The target is the CAI-1 autoinducer sensor kinase/phosphatase CqsS from Anatilimnocola, possibly a single domain of it.

Target sequence: MSDTFESHTPLRILVVEDNKDAADSLAMLLRIQCAHTVDVAYTGLQALQVANVRRPDVILLDLGLPIMNGYQVAEAVRAMPDAEEIVIIAITGHSQPEAVDASAAAGIDLHLAKPVDIRHLLSYLSGSGLS

Starting antibody Fv, numbered sequentially along each chain: VH: QVQLVQSGAEVKKPGASVKVSCKASGYPSLTNLANWVRQAPGQGLEWMGWINTKTGKTNYAQKVQGRVTMTADTSTSTAYMDLRSLRSDDTAVYYCARKVFIESGGQLSSEEVWGQGTTVTVSS VL: DIVMTQTPLSLSVTPGQPASISCKSSQSVVASDGYSRLYWYLQKPGQPPQLLIYEVSNRASGVPDRFSGSGSGTDFTLKISRVEAEDVGIYYCMQKLHNPYTFGQGTKVEIK

All structures and binding effects described here are computed predictions that only experiments could confirm.

## Variant 1: VH S29F

VH S29, in CDR-H1, hydrogen-bonds to the backbone of target Y124 and L125 and touches S126. With phenylalanine here, computed binding goes up relative to the starting design. The ring lies against target V87, Y124 and L125, and covering this hydrophobic patch probably outweighs the lost hydrogen bonds. This becomes the best design so far, the basis for further changes and comparisons.

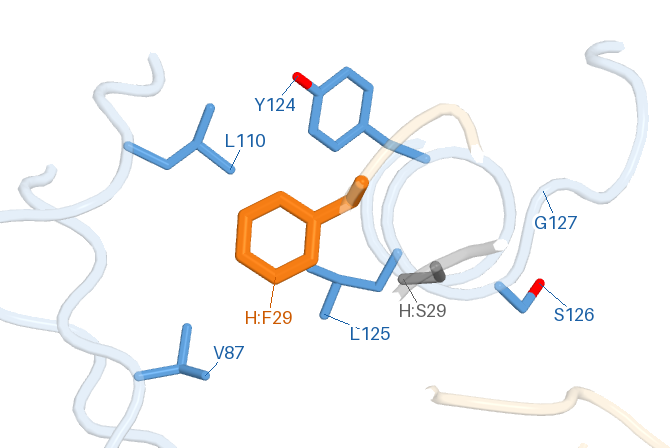
VH S29F beside target V87, Y124 and L125, with the old side chain gray, the new one orange and target residues blue. In every panel, a dashed line is a polar contact in that particular model; only those that persist from model to model count as bonds in the text.

## Variant 2: VH N32Q

In the same loop, VH N32 hydrogen-bonds to target D109 and the backbone of E84 and I86. Lengthening it to glutamine is expected to reduce affinity greatly. Q32 still reaches D109 but loses both backbone bonds, and VH K54 loses its salt bridge to D109. The extra methylene likely carries the amide out of register.

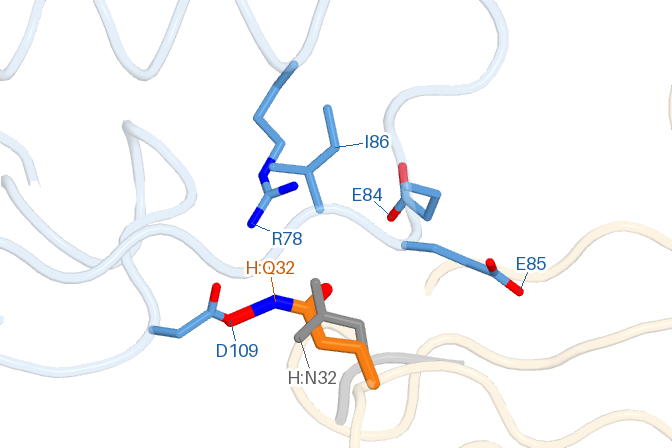
VH N32Q with target E84, I86 and D109.

## Variant 3: VH K99H

VH K99, at the base of CDR-H3, forms a salt bridge with target D57. The histidine variant ranks far worse. No reliable pose emerges, so its contacts cannot be read. Histidine is shorter and mostly uncharged, plausibly a poor partner for this acidic surface.

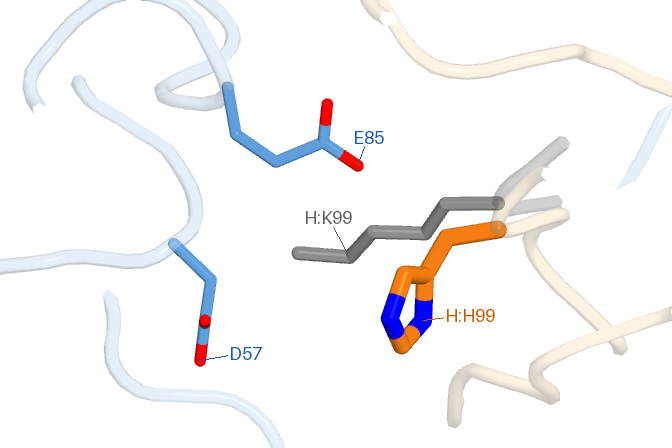
VH K99H with target D57 and E85.

## Variant 4: VH F29L

This replacement puts leucine where VH F29 covers target V87, Y124 and L125. The modelled interface deteriorates sharply. L29 makes no lasting contact, and neighbouring VH L30 meets Y124 and L125 instead. Hydrophobicity alone seems insufficient: the patch probably needs the ring's reach and flat face.

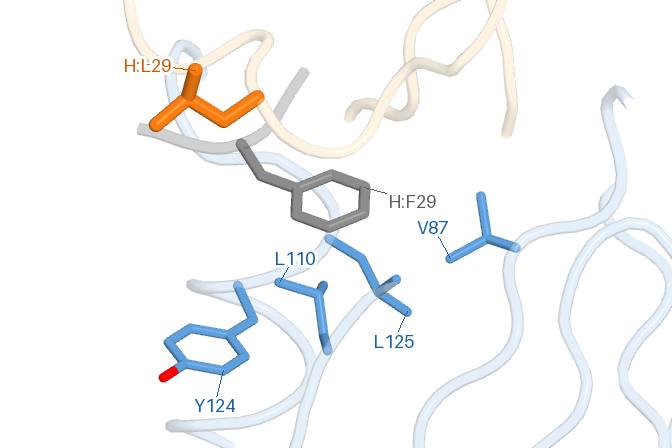
VH F29L with target V87, Y124 and L125.

## Variant 5: VH P28Y

VH P28 rests against target Y124 and G127 in CDR-H1. With tyrosine in its place, computed binding goes down. Y28 gives up that packing and forms a backbone-to-backbone hydrogen bond with target G129. Proline's rigidity may help hold the loop in shape next to VH F29.

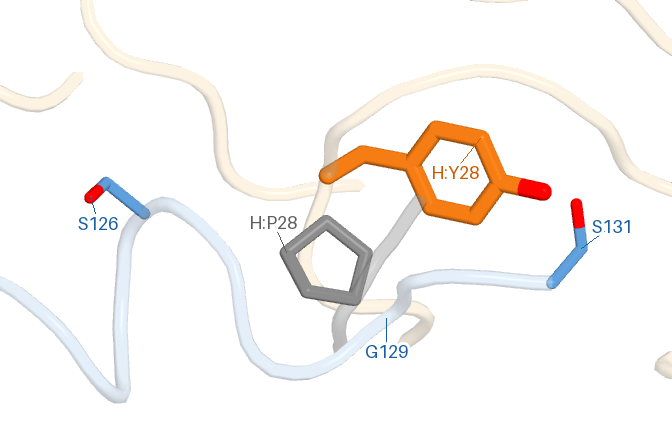
VH P28Y near target S126, G129 and S131, with the old binder laid onto the new pose.

## Variant 6: VH F101V

From CDR-H3, VH F101 contacts a hydrophobic cluster of target L11, V58, V87 and L125. Shrinking it to valine ranks far worse. V101 retains L11 and L125 but no longer reaches V58 or V87, which suggests an underfilled pocket.

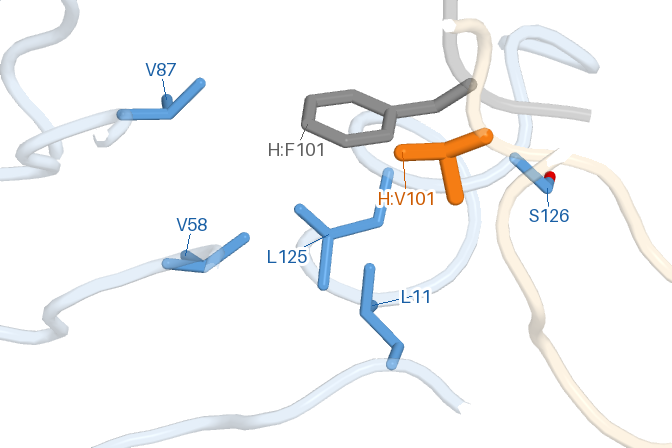
VH F101V among target L11, V58, V87 and L125.

## Variant 7: VL Y35N

VL Y35, in CDR-L1, leans on target R54. Asparagine leaves computed binding about the same. N35 has no persistent target contact, while a few contacts appear elsewhere, at target S7, H8 and T9. The tyrosine appears dispensable, and the best design so far stays unchanged.

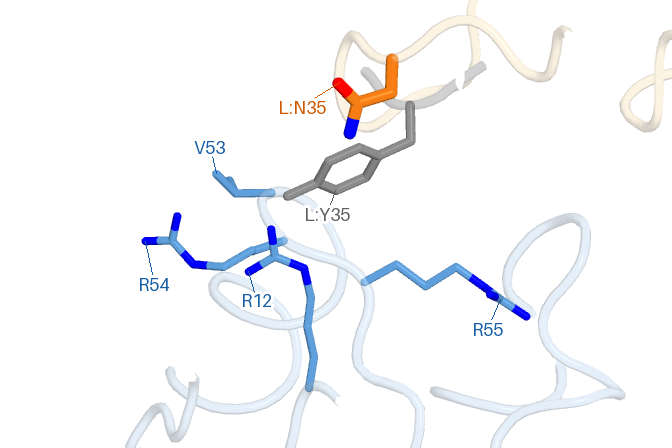
VL Y35N near target R12 and R54.

## Variant 8: VH N52R

In CDR-H2, VH N52 hydrogen-bonds to target E84. Arginine here is expected to reduce affinity. R52 packs against target R78 and E84 and bonds to the E84 backbone, but forms no salt bridge. VH K54 also loses its bridge to target D109. The likely cost is a positive charge placed near R78 without an ion pair to compensate.

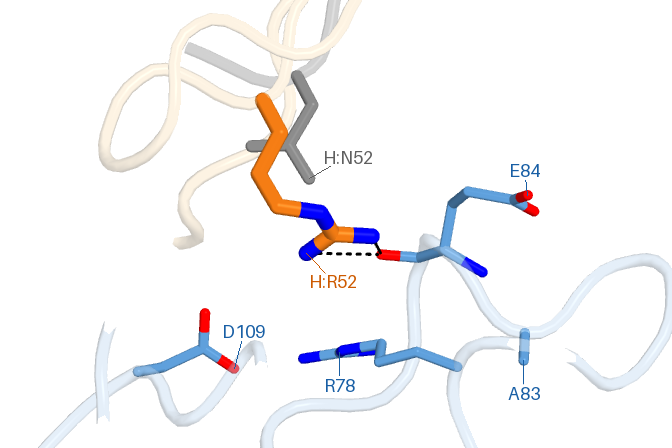
VH N52R with target R78, E84 and D109.

## Variant 9: VH N32R

Arginine now replaces VH N32, the hydrogen-bond partner of target E84, I86 and D109. The modelled interface improves. R32 keeps the bond to the E84 backbone, packs against target R78, E85 and D109, and takes over the D109 salt bridge from VH K54.

Unlike glutamine, arginine supplies both a backbone bond and an ion pair. These probably offset its closeness to the positive R78. N32R joins S29F in the best design so far.

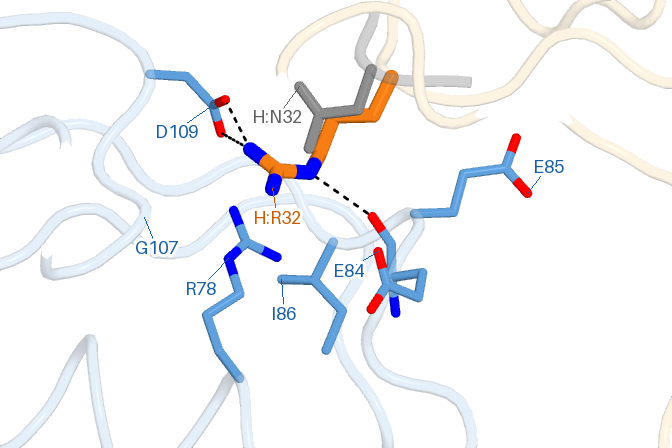
VH N32R with target R78, E84, E85 and D109.

## Variant 10: VH E103Y

VH E103, in CDR-H3, touches and hydrogen-bonds to target S128. The tyrosine replacement is expected to enhance affinity. Y103 lies against target L122, G129 and L130 and hydrogen-bonds to the backbone of Q33. Tyrosine likely suits this site because it can cover leucines while still offering a polar tip. E103Y is carried forward with S29F and N32R.

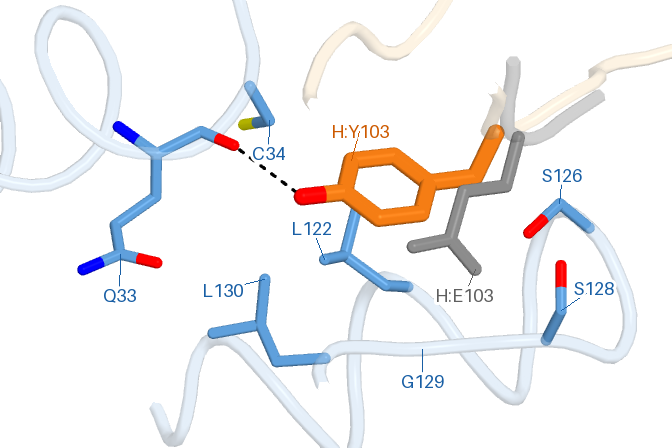
VH E103Y with target Q33, L122, S128 and L130.

## Variant 11: VH F101R

Here arginine replaces the VH F101 ring that sits among target L11, V58, V87 and L125. Computed binding goes down steeply. Like valine, R101 touches only L11 and L125, and VH F29 also loses target V87. Length evidently does not substitute for ring shape, and a charge in this nonpolar pocket is probably costly.

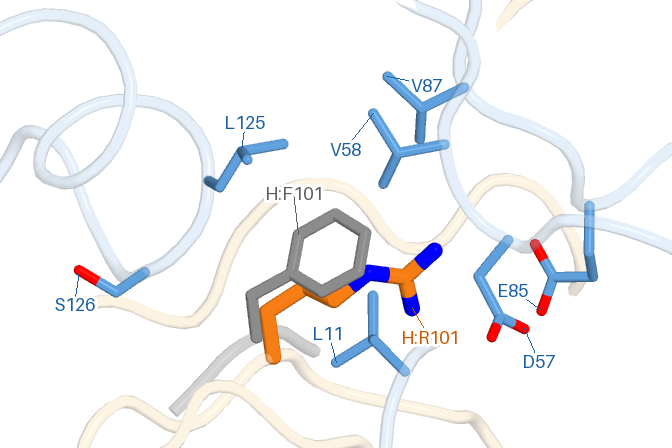
VH F101R among target L11, V58, V87 and L125.

## Variant 12: VL S32E

VL S32, in CDR-L1, only grazes target N52. The glutamate variant ranks about the same and is not kept. E32 brushes target N52 and P81 without finding a charged partner, as might be expected at the rim of an interface.

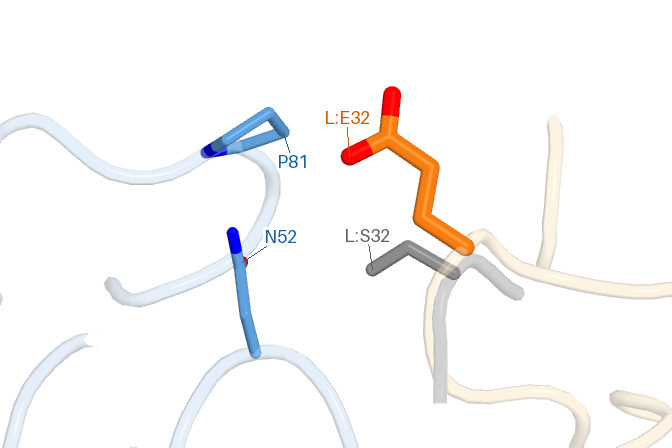
VL S32E near target N52 and P81.

## Variant 13: VH L108P

VH L108, in CDR-H3, packs against target L11, C34 and L122 and shares a backbone hydrogen bond with C34. Proline makes the modelled interface deteriorate. P108 touches the same three residues, but the backbone bond disappears, as does the bond from VH Y103 to target Q33. Proline has no backbone NH and restricts the loop's shape, either of which could explain the loss.

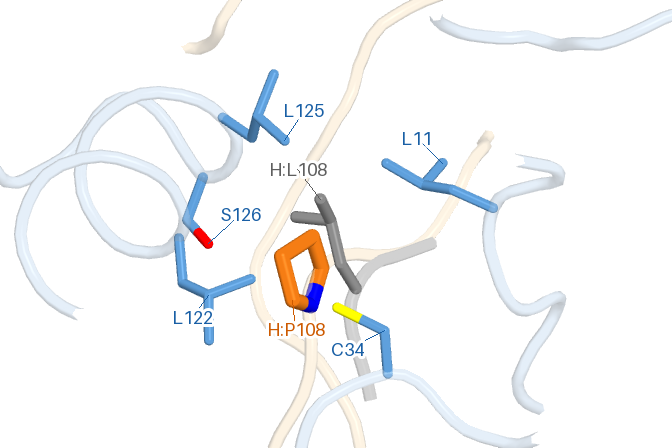
VH L108P with target L11, C34 and L122.

## Variant 14: VH Q107E

Next door, VH Q107 rests on target P10. With glutamate, predicted affinity is essentially unchanged, so glutamine stays. E107 makes only glancing contact with target P10, Q33, C34 and H36, suggesting that little depends on this side chain.

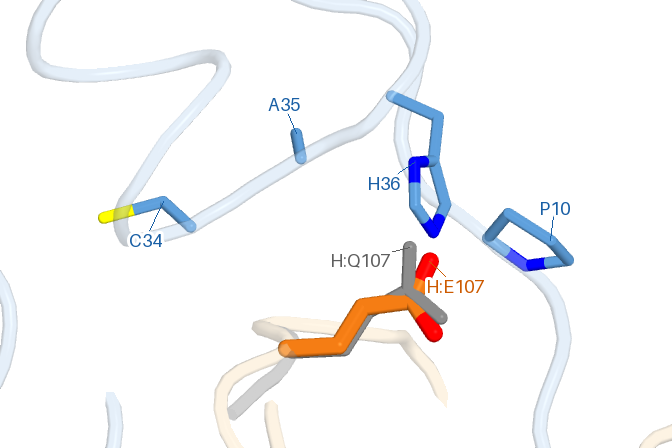
VH Q107E near target P10, C34 and H36.

## Variant 15: VL K96P

VL K96, in CDR-L3, has no stable contact with the target. Changing it to proline ranks far worse. P96 makes none either, so local contacts do not explain the result. VL Q50, VL Y54 and VH Y103 lose contact with target T4, P10 and G129, respectively. Proline may distort the loop or the pairing of VH and VL.

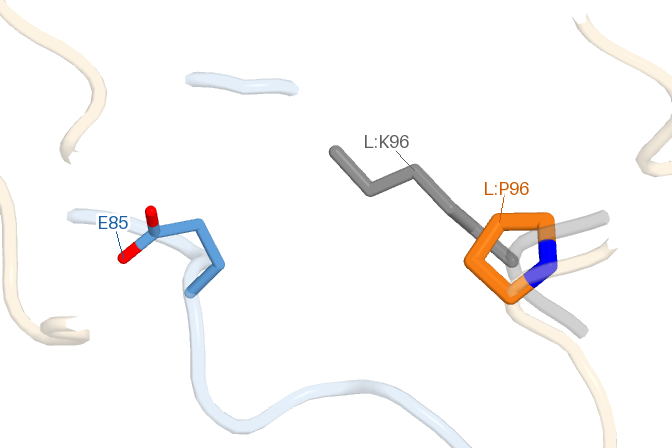
VL K96P with target E85.

## Variant 16: VH I102T

VH I102, in CDR-H3, sits against target H8. With threonine, computed binding goes down. T102 still touches H8 and even adds a hydrogen bond to it. That bond may not repay the loss of nonpolar surface, although small shifts elsewhere leave the cause uncertain.

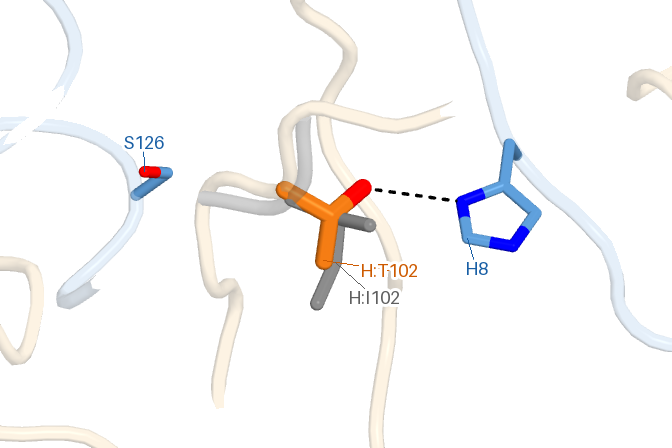
VH I102T beside target H8.

## The best design

Variant 10, carrying VH S29F, N32R and E103Y, is the best overall. It ranks far better than the starting design, and its interface is predicted with confidence.

Final sequence: VH: QVQLVQSGAEVKKPGASVKVSCKASGYPFLTRLANWVRQAPGQGLEWMGWINTKTGKTNYAQKVQGRVTMTADTSTSTAYMDLRSLRSDDTAVYYCARKVFIYSGGQLSSEEVWGQGTTVTVSS VL: DIVMTQTPLSLSVTPGQPASISCKSSQSVVASDGYSRLYWYLQKPGQPPQLLIYEVSNRASGVPDRFSGSGSGTDFTLKISRVEAEDVGIYYCMQKLHNPYTFGQGTKVEIK

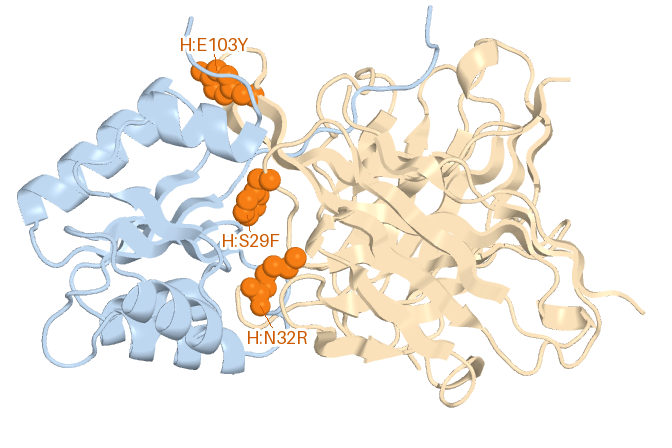
The final complex, with the target pale blue, the binder pale orange and side chains that differ from the start as orange spheres.

## What this target wants

The predictions favor aromatic side chains on the target's hydrophobic surface. Phenylalanines at VH 29 and 101 share target V87 and L125, while tyrosine at VH 103 covers L122 and L130. Around them, the preferred VH residues are proline at 28, isoleucine at 102 and leucine at 108.

At the target's acidic patch, the predictions favor positive charges that find partners: arginine at VH 32 for D109, and lysine at VH 99 for D57 or E85. Asparagine at VH 52 suits target E84. VL framework residues also contact the target's N-terminal segment, especially F5, though their contribution is untested.

The changes to avoid are smaller side chains at VH 29 or 101, charge in the VH 101 pocket, glutamine at VH 32, histidine at VH 99, an unpaired arginine beside target R78, and proline at VH 108 or VL 96. VL 32, VL 35 and VH 107 each tolerate the one replacement tried, with no predicted gain.